Side-chain changes in a minibinder against Streptomyces chorismate mutase

The binder covers a largely hydrophobic β-sheet face of Streptomyces chorismate mutase, bordered by arginines and a loop near the target's C-terminus. All structures and binding outcomes described here are computed predictions, not measurements.

Target sequence: MSPAPGPAAVRAVRGGITVAEDSPRQIADATRTLVGELLVRNGLERDAVISLIFTCSPDLTSDTPALALREDGWEVPALCAADTAWSGAPARTVRVLAHVTSCGPLAPVYLGDCAPTRPVQSPA

Starting binder, 68 residues: GTEKYTVYVLINDEEKKAEVEIPKADDYEEVVADALAQIIERYGFENLLGIKVYKDGKEIFKIISIIN

Predicted starting complex, target first:
Amino acid sequence: MSPAPGPAAVRAVRGGITVAEDSPRQIADATRTLVGELLVRNGLERDAVISLIFTCSPDLTSDTPALALREDGWEVPALCAADTAWSGAPARTVRVLAHVTSCGPLAPVYLGDCAPTRPVQSPA
Amino acid sequence: GTEKYTVYVLINDEEKKAEVEIPKADDYEEVVADALAQIIERYGFENLLGIKVYKDGKEIFKIISIIN
Repeated sequence: MSPAPGPAAVRAVRGGITVAEDSPRQIADATRTLVGELLVRNGLERDAVISLIFTCSPDLTSDTPALALREDGWEVPALCAADTAWSGAPARTVRVLAHVTSCGPLAPVYLGDCAPTRPVQSPA
Repeated sequence: GTEKYTVYVLINDEEKKAEVEIPKADDYEEVVADALAQIIERYGFENLLGIKVYKDGKEIFKIISIIN
């Protein structure tokens, strides 16, 4: 008899994962792991996800994360941002910004040495 | 305090203009995350084809939906 923490609302959560090498398989596996952990650690079901926005560090060029999810039968709407000029991003990293329906709170998920250590600055 | 941002949303081939107020933040991604959350709550995510975010008349963020 634990009531829901608060009303469900659209909330955002960030994450990232270090990819072992620039290959379609490694990007796909890393993306699945990141999204899976993002959901599990935050107690979210797949149907709570409204959208996923991925970015890749410039050294990851062999595939896009969103296509890997679609190939695995994932039905969540996914977007890929084309902004690869984001400075300060760690190498070989897939980042995600997810919008979900949630009662909160949400915690970011970073797998590998890819968590931001400074506030992200606006592009010039 | 909060700051005002102008958001243009492309839904069903129609561009809509919205104002959002977002708490001041040092992290640009948190500003974008909050702005998008407010837009999604207002318009939903179905047929959302693009979003542009402006601060003081200057574009600070743009996403174009990836088409299947």

Each round mutates the parent sequence, meaning the best design so far. Residues belong to the binder unless labeled as the target's.

Round 1 introduces Y28S, F45M and S65E, together predicted to be a neutral change. Ser28 gives up the tyrosine's contacts along target Val120 to Pro123 for a hydrogen bond to target Ala85. Met45 keeps its packing on target Ile50 and Pro77, while Ile64 and Glu65 form backbone hydrogen bonds with target Cys80. Gains and losses may cancel, and the parent sequence stays.

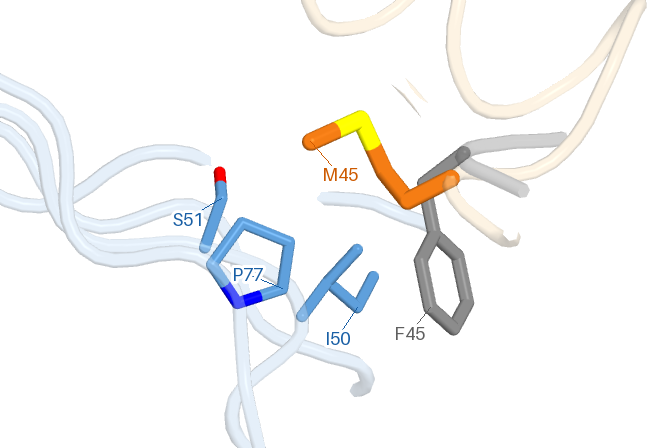
F45M beside target Ile50, Ser51 and Pro77, with the old side chain in gray, the new one in orange and target residues in blue. Only one of the repeated predictions is pictured each time, with dashes for its possible hydrogen bonds; the discussion ignores those that don't recur across predictions.

In round 2, the modeled complex suggests that E30D, I63A and I64K greatly tighten binding. Asp30 keeps the salt bridge to target Arg14. In strand 4, position 63 moves from target Ile53 to target Leu79 and Ala81, and Phe61 takes over the vacated contact. The backbones of Lys62 and Lys64 pair with target Ala82 and Cys80, respectively, so the small alanine plausibly lets the strand settle against the target's sheet edge. All three mutations are carried forward.

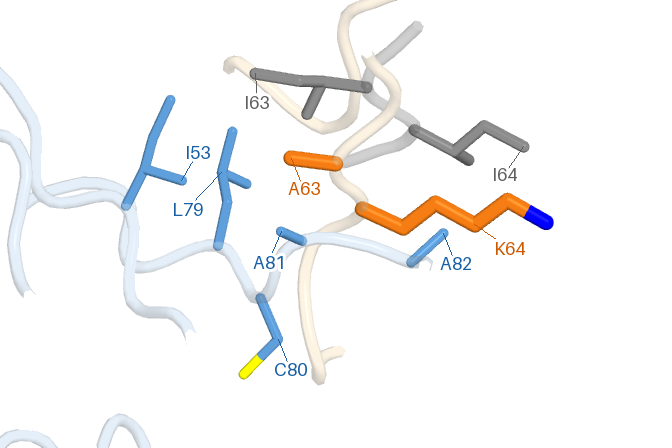
I63A and I64K with target Ile53 and Leu79 to Ala82.

Round 3 makes L48V and A63D, and predicted engagement of the target wanes sharply. The shorter Val48, in a loop, loses the leucine's packing on target Pro77 and Leu79. Asp63 loses target Ala81 and puts a charge against hydrophobic target Leu79, which is probably costly. Neither mutation is kept.

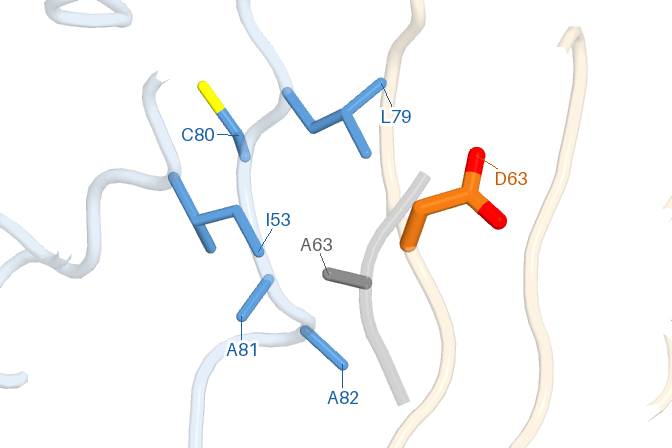
A63D with target Ile53, Leu79 and Ala81.

The A63I, K64I form of round 4 is expected to grip the target far less tightly. Ile63 lacks the alanine's contact with target Ala81, and Ile64 rests on target Ala82 instead of bonding to the backbone of target Cys80. This rejected variant undoes round 2 except for E30D, which ties the earlier gain to the strand mutations as a pair.

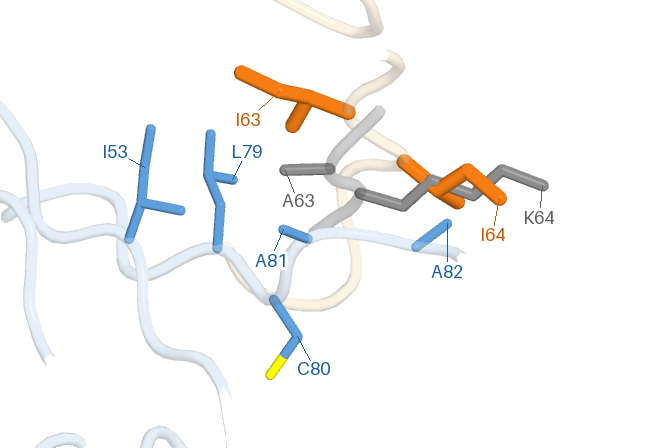
A63I and K64I with target Ile53 and Leu79 to Ala82.

With E29S and I51A in round 5, computed binding strength is far lower than for the parent sequence. Glu29, in helix 1, forms salt bridges with target Arg14 and Arg95, whereas serine offers only a hydrogen bond to the former. Nearby Asp27 also loses its salt bridge. Lost charge pairing is a likely cause, although Ile51, which only grazes the target from strand 3, may support the binder's fold.

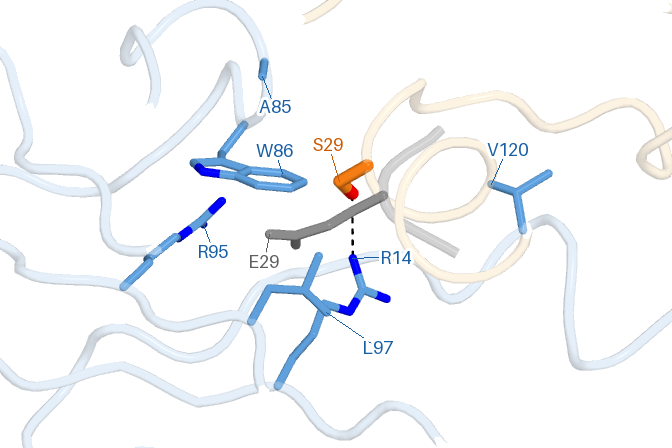
E29S among target Arg14, Trp86, Arg95 and Val120.

Round 6 brings K62Y and I66P, predicted to give a better binder. Tyr62 keeps the backbone bond with target Ala82 and now also packs against that residue. Pro66 touches target Thr64, Ala66 and Leu67 just as isoleucine does, but its ring may stiffen the loop after strand 4, where Ile67 gains contact with target Leu67. Either mutation could be responsible, and both join the parent sequence.

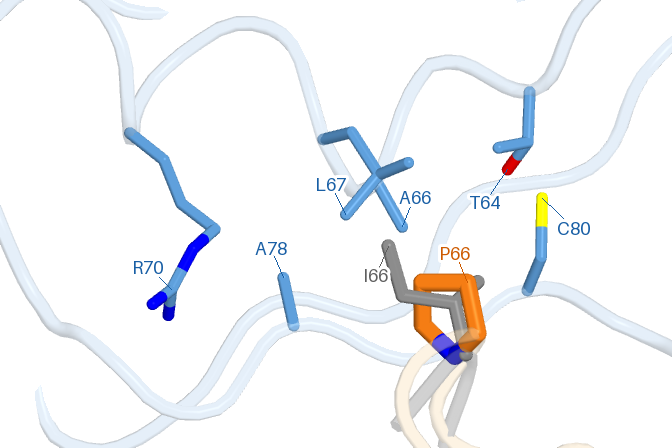
I66P near target Thr64, Ala66, Leu67 and Arg70.

For F61A and K64I in round 7, the modeled complex suggests much looser binding. Removing the Phe61 ring ends its packing on target Ile53 and Ala81, while Ile64 preserves the backbone bond with target Cys80. The lost hydrophobic cover seems the likelier cause, though distant Asp27 also slips from target Pro119 and Val120.

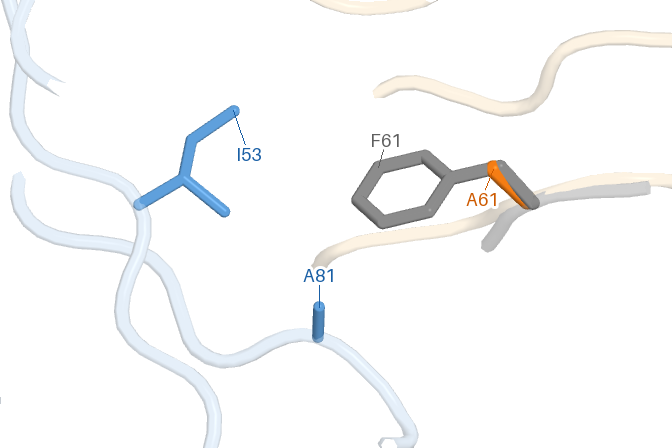
F61A with target Ile53 and Ala81.

Round 8 makes D27I and I67W, and predicted engagement weakens. The Asp27 loop residue pairs with target Arg14 and lies against target Pro119 and Val120, but isoleucine finds no lasting contact. Neighboring Tyr28 also lets go of target Val120 and Gln121. Trp67 meets the same target residues as isoleucine, Leu67 and Arg70, although its bulk could carry a cost of its own.

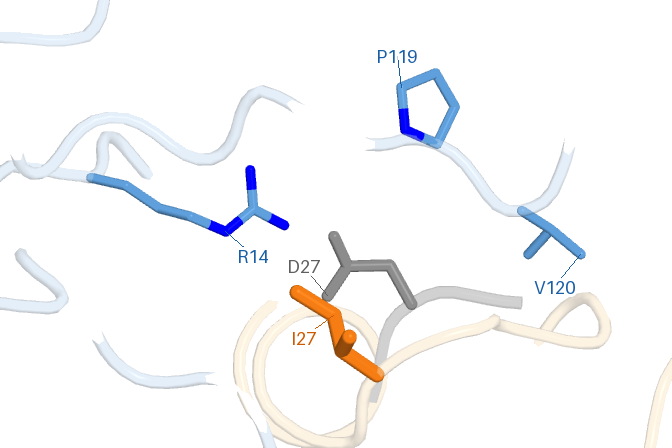
D27I with target Arg14, Pro119 and Val120.

The D27S, A37K form of round 9 is expected to grip about as tightly as the parent sequence, which is retained. Positions 27 and 28 lose the same contacts as in round 8, while Lys37 reaches from helix 1 to pack on target Val10. Either the new packing compensates, or those contacts matter less than round 8 implies.

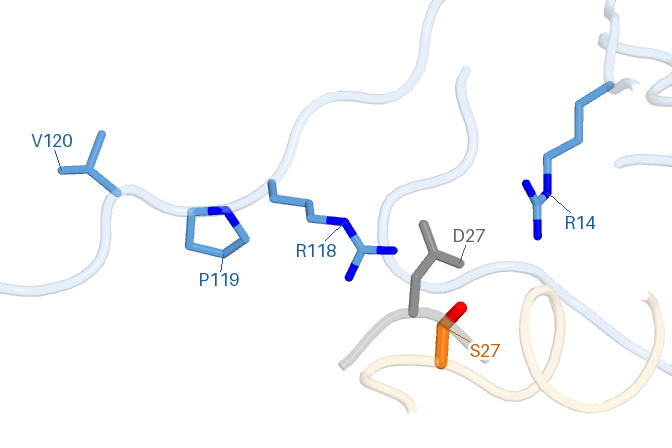
D27S with target Arg14 and Arg118 to Val120.

With V32I and F45A in round 10, computed binding strength is higher than for the parent sequence. Ile32, in helix 1, packs on target Leu97 as valine does, perhaps more snugly. Ala45 gives up most of the phenylalanine's contact with target Ile50 and Pro77, while Leu48 regains target Pro77, a contact lost in round 6. Removing the ring may let this loop settle, but the contacts do not clearly explain the gain. Both mutations are carried forward.

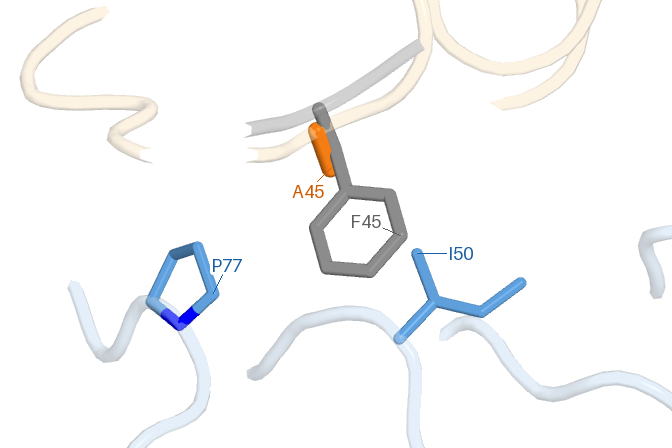
F45A with target Ile50 and Pro77.

Round 11 pairs D30W with K64I, probably a neutral change in predicted binding, and the parent sequence stays. Trp30 replaces the salt bridge to target Arg14 with packing on the same arginine, and Ile64 keeps the backbone bond with target Cys80. This apparent tolerance of K64I points to A63I and F61A as the main liabilities in rounds 4 and 7.

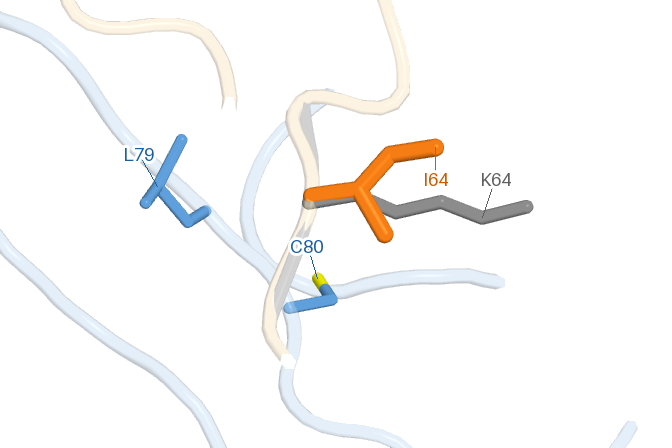
K64I with target Leu79 and Cys80.

In round 12, the modeled complex suggests that D27S, L48N and S65E loosen binding greatly. Residues 26 to 28 lose contacts with the target's C-terminal loop, polar Asn48 loses target Leu79, and position 65 remains marginal. Because D27S and S65E each appear in an earlier neutral combination, suspicion falls on L48N, though it is not tested alone.

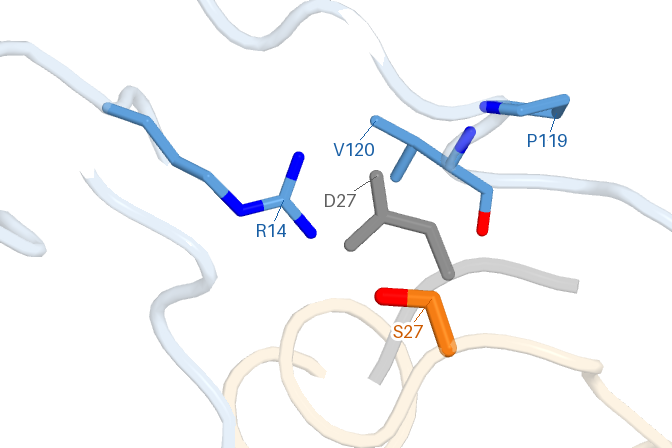
D27S with target Arg14, Pro119 and Val120.

Round 13 combines D27T, L48N and K64F, and predicted engagement drops steeply. Thr27 touches target Pro119 but cannot replace the salt bridge. Phe64 keeps the backbone bond with target Cys80 and adds packing there. Asn48 again misses target Leu79, consistent with a need for leucine's hydrophobic reach.

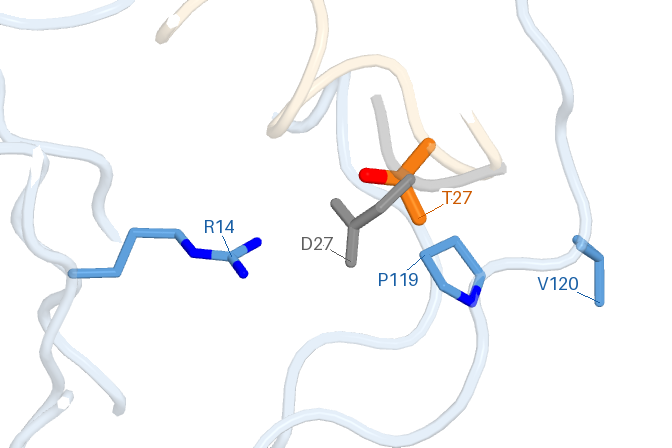
D27T with target Arg14, Pro119 and Val120.

The D27F, S65M form of round 14 is expected to grip less tightly. Phe27 lies against target Pro116, Arg118 and Pro119, but the salt bridges from positions 27 and 29 to target Arg14 both disappear. Met65 only brushes the target. The new packing apparently does not repay the lost charge pairing.

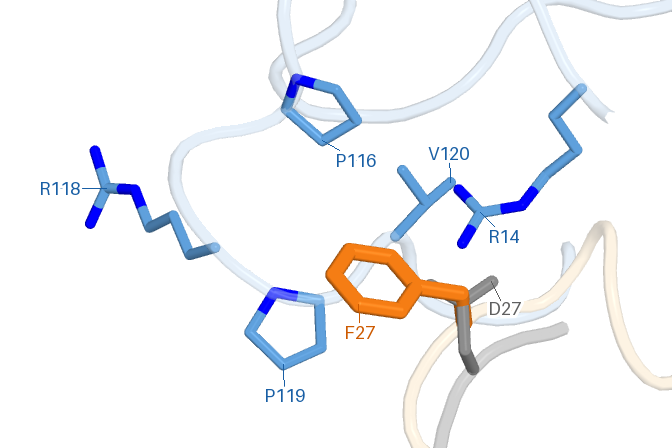
D27F among target Arg14, Pro116, Arg118 and Pro119.

With A33K and L48Y in round 15, computed binding strength is far below that of the parent sequence. Lys33, in helix 1, keeps the alanine's contacts with target Leu97 and His99 and adds target Ala12, though it may crowd this surface. Tyr48 loses target Leu79, as valine and asparagine do. Either mutation could account for the decline.

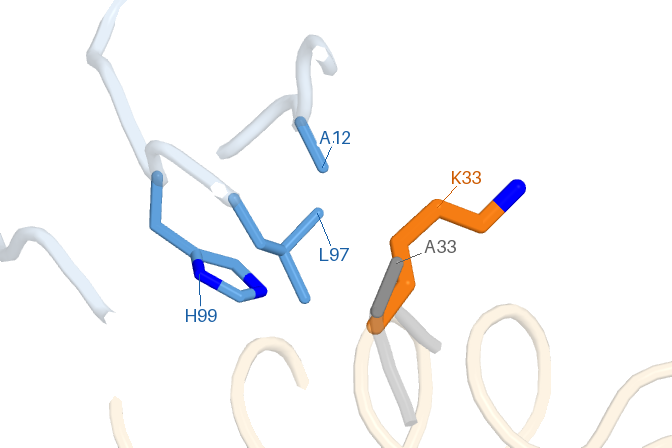
A33K with target Ala12, Leu97 and His99.

Round 16 introduces A33Y and K64V, predicted to give a much worse binder. Val64 maintains the backbone bond with target Cys80. Tyr33 reaches target Arg14, while Glu29 loses its packing on that arginine and Ile32 loses target Leu97. The large ring plausibly props helix 1 away from the sheet.

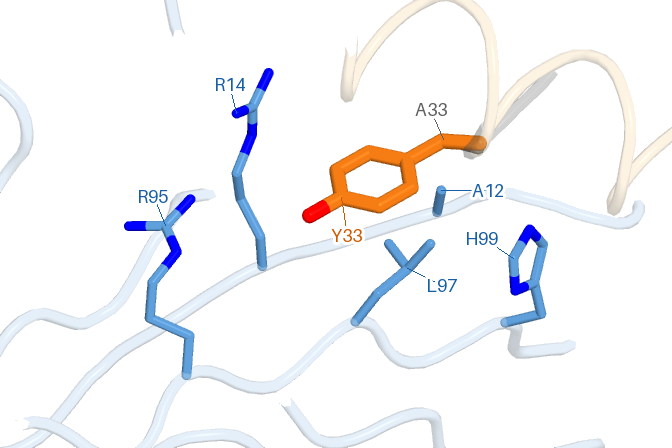
A33Y among target Arg14, Leu97 and His99.

For E41D and A63L in round 17, the modeled complex suggests far looser binding. The shorter Asp41, in helix 1, scarcely reaches target Val10. Leu63 adds contact with target Ile53, but Phe61 loses that same residue, and Ile32 and Pro66 each shed packing. As with aspartate and isoleucine, a side chain larger than alanine at position 63 seems to disturb the fit.

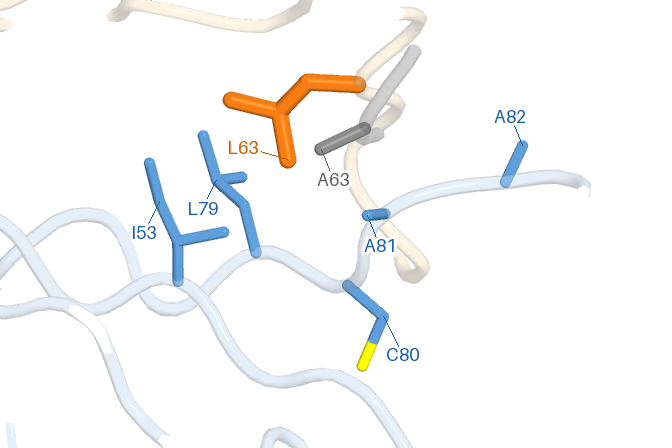
A63L with target Ile53, Leu79 and Ala81.

The best design overall is that of round 10, which carries E30D, V32I, F45A, K62Y, I63A, I64K and I66P. It is predicted to bind far better than the starting design, and its interface is modeled with confidence.

Final binder: GTEKYTVYVLINDEEKKAEVEIPKADDYEDVIADALAQIIERYGAENLLGIKVYKDGKEIFYAKSPIN

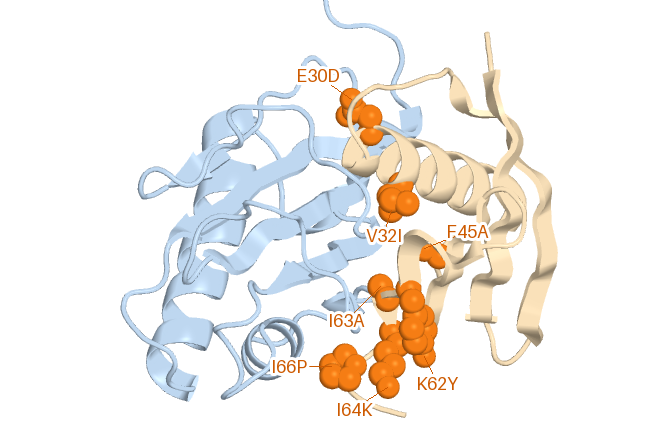
The whole final complex, with the target in pale blue, the binder in pale orange and side chains that differ from the start as orange spheres.

The predictions favor a binder whose strand 4 pairs with target Ala82 and Cys80 through the backbones of positions 62 and 64. Between them, position 63 does best as alanine against target Leu79 and Ala81, while position 64 appears to accept lysine or isoleucine. Hydrophobic cover comes from Phe61 on target Ile53 and Ala81 and from Leu48 on target Pro77 and Leu79. Tyr62 with Pro66, and Ile32 with Ala45, are favored as pairs.

Along helix 1, the predictions favor a small Ala33 beside target Leu97 and His99, with Ile32, Leu36 and Ile40 providing nonpolar packing on the sheet. An acidic cluster meets target Arg14, with Glu29 also reaching target Arg95, while Tyr28 holds the target's C-terminal loop. Asp27 and Asp30 can each be replaced in some combinations, although most variants lacking Asp27 fare worse. The changes to avoid are bulk or charge at positions 33 and 63, truncation of Phe61 or Glu29, and replacement of Leu48. Because every round changes several residues, these single-position preferences remain inferences.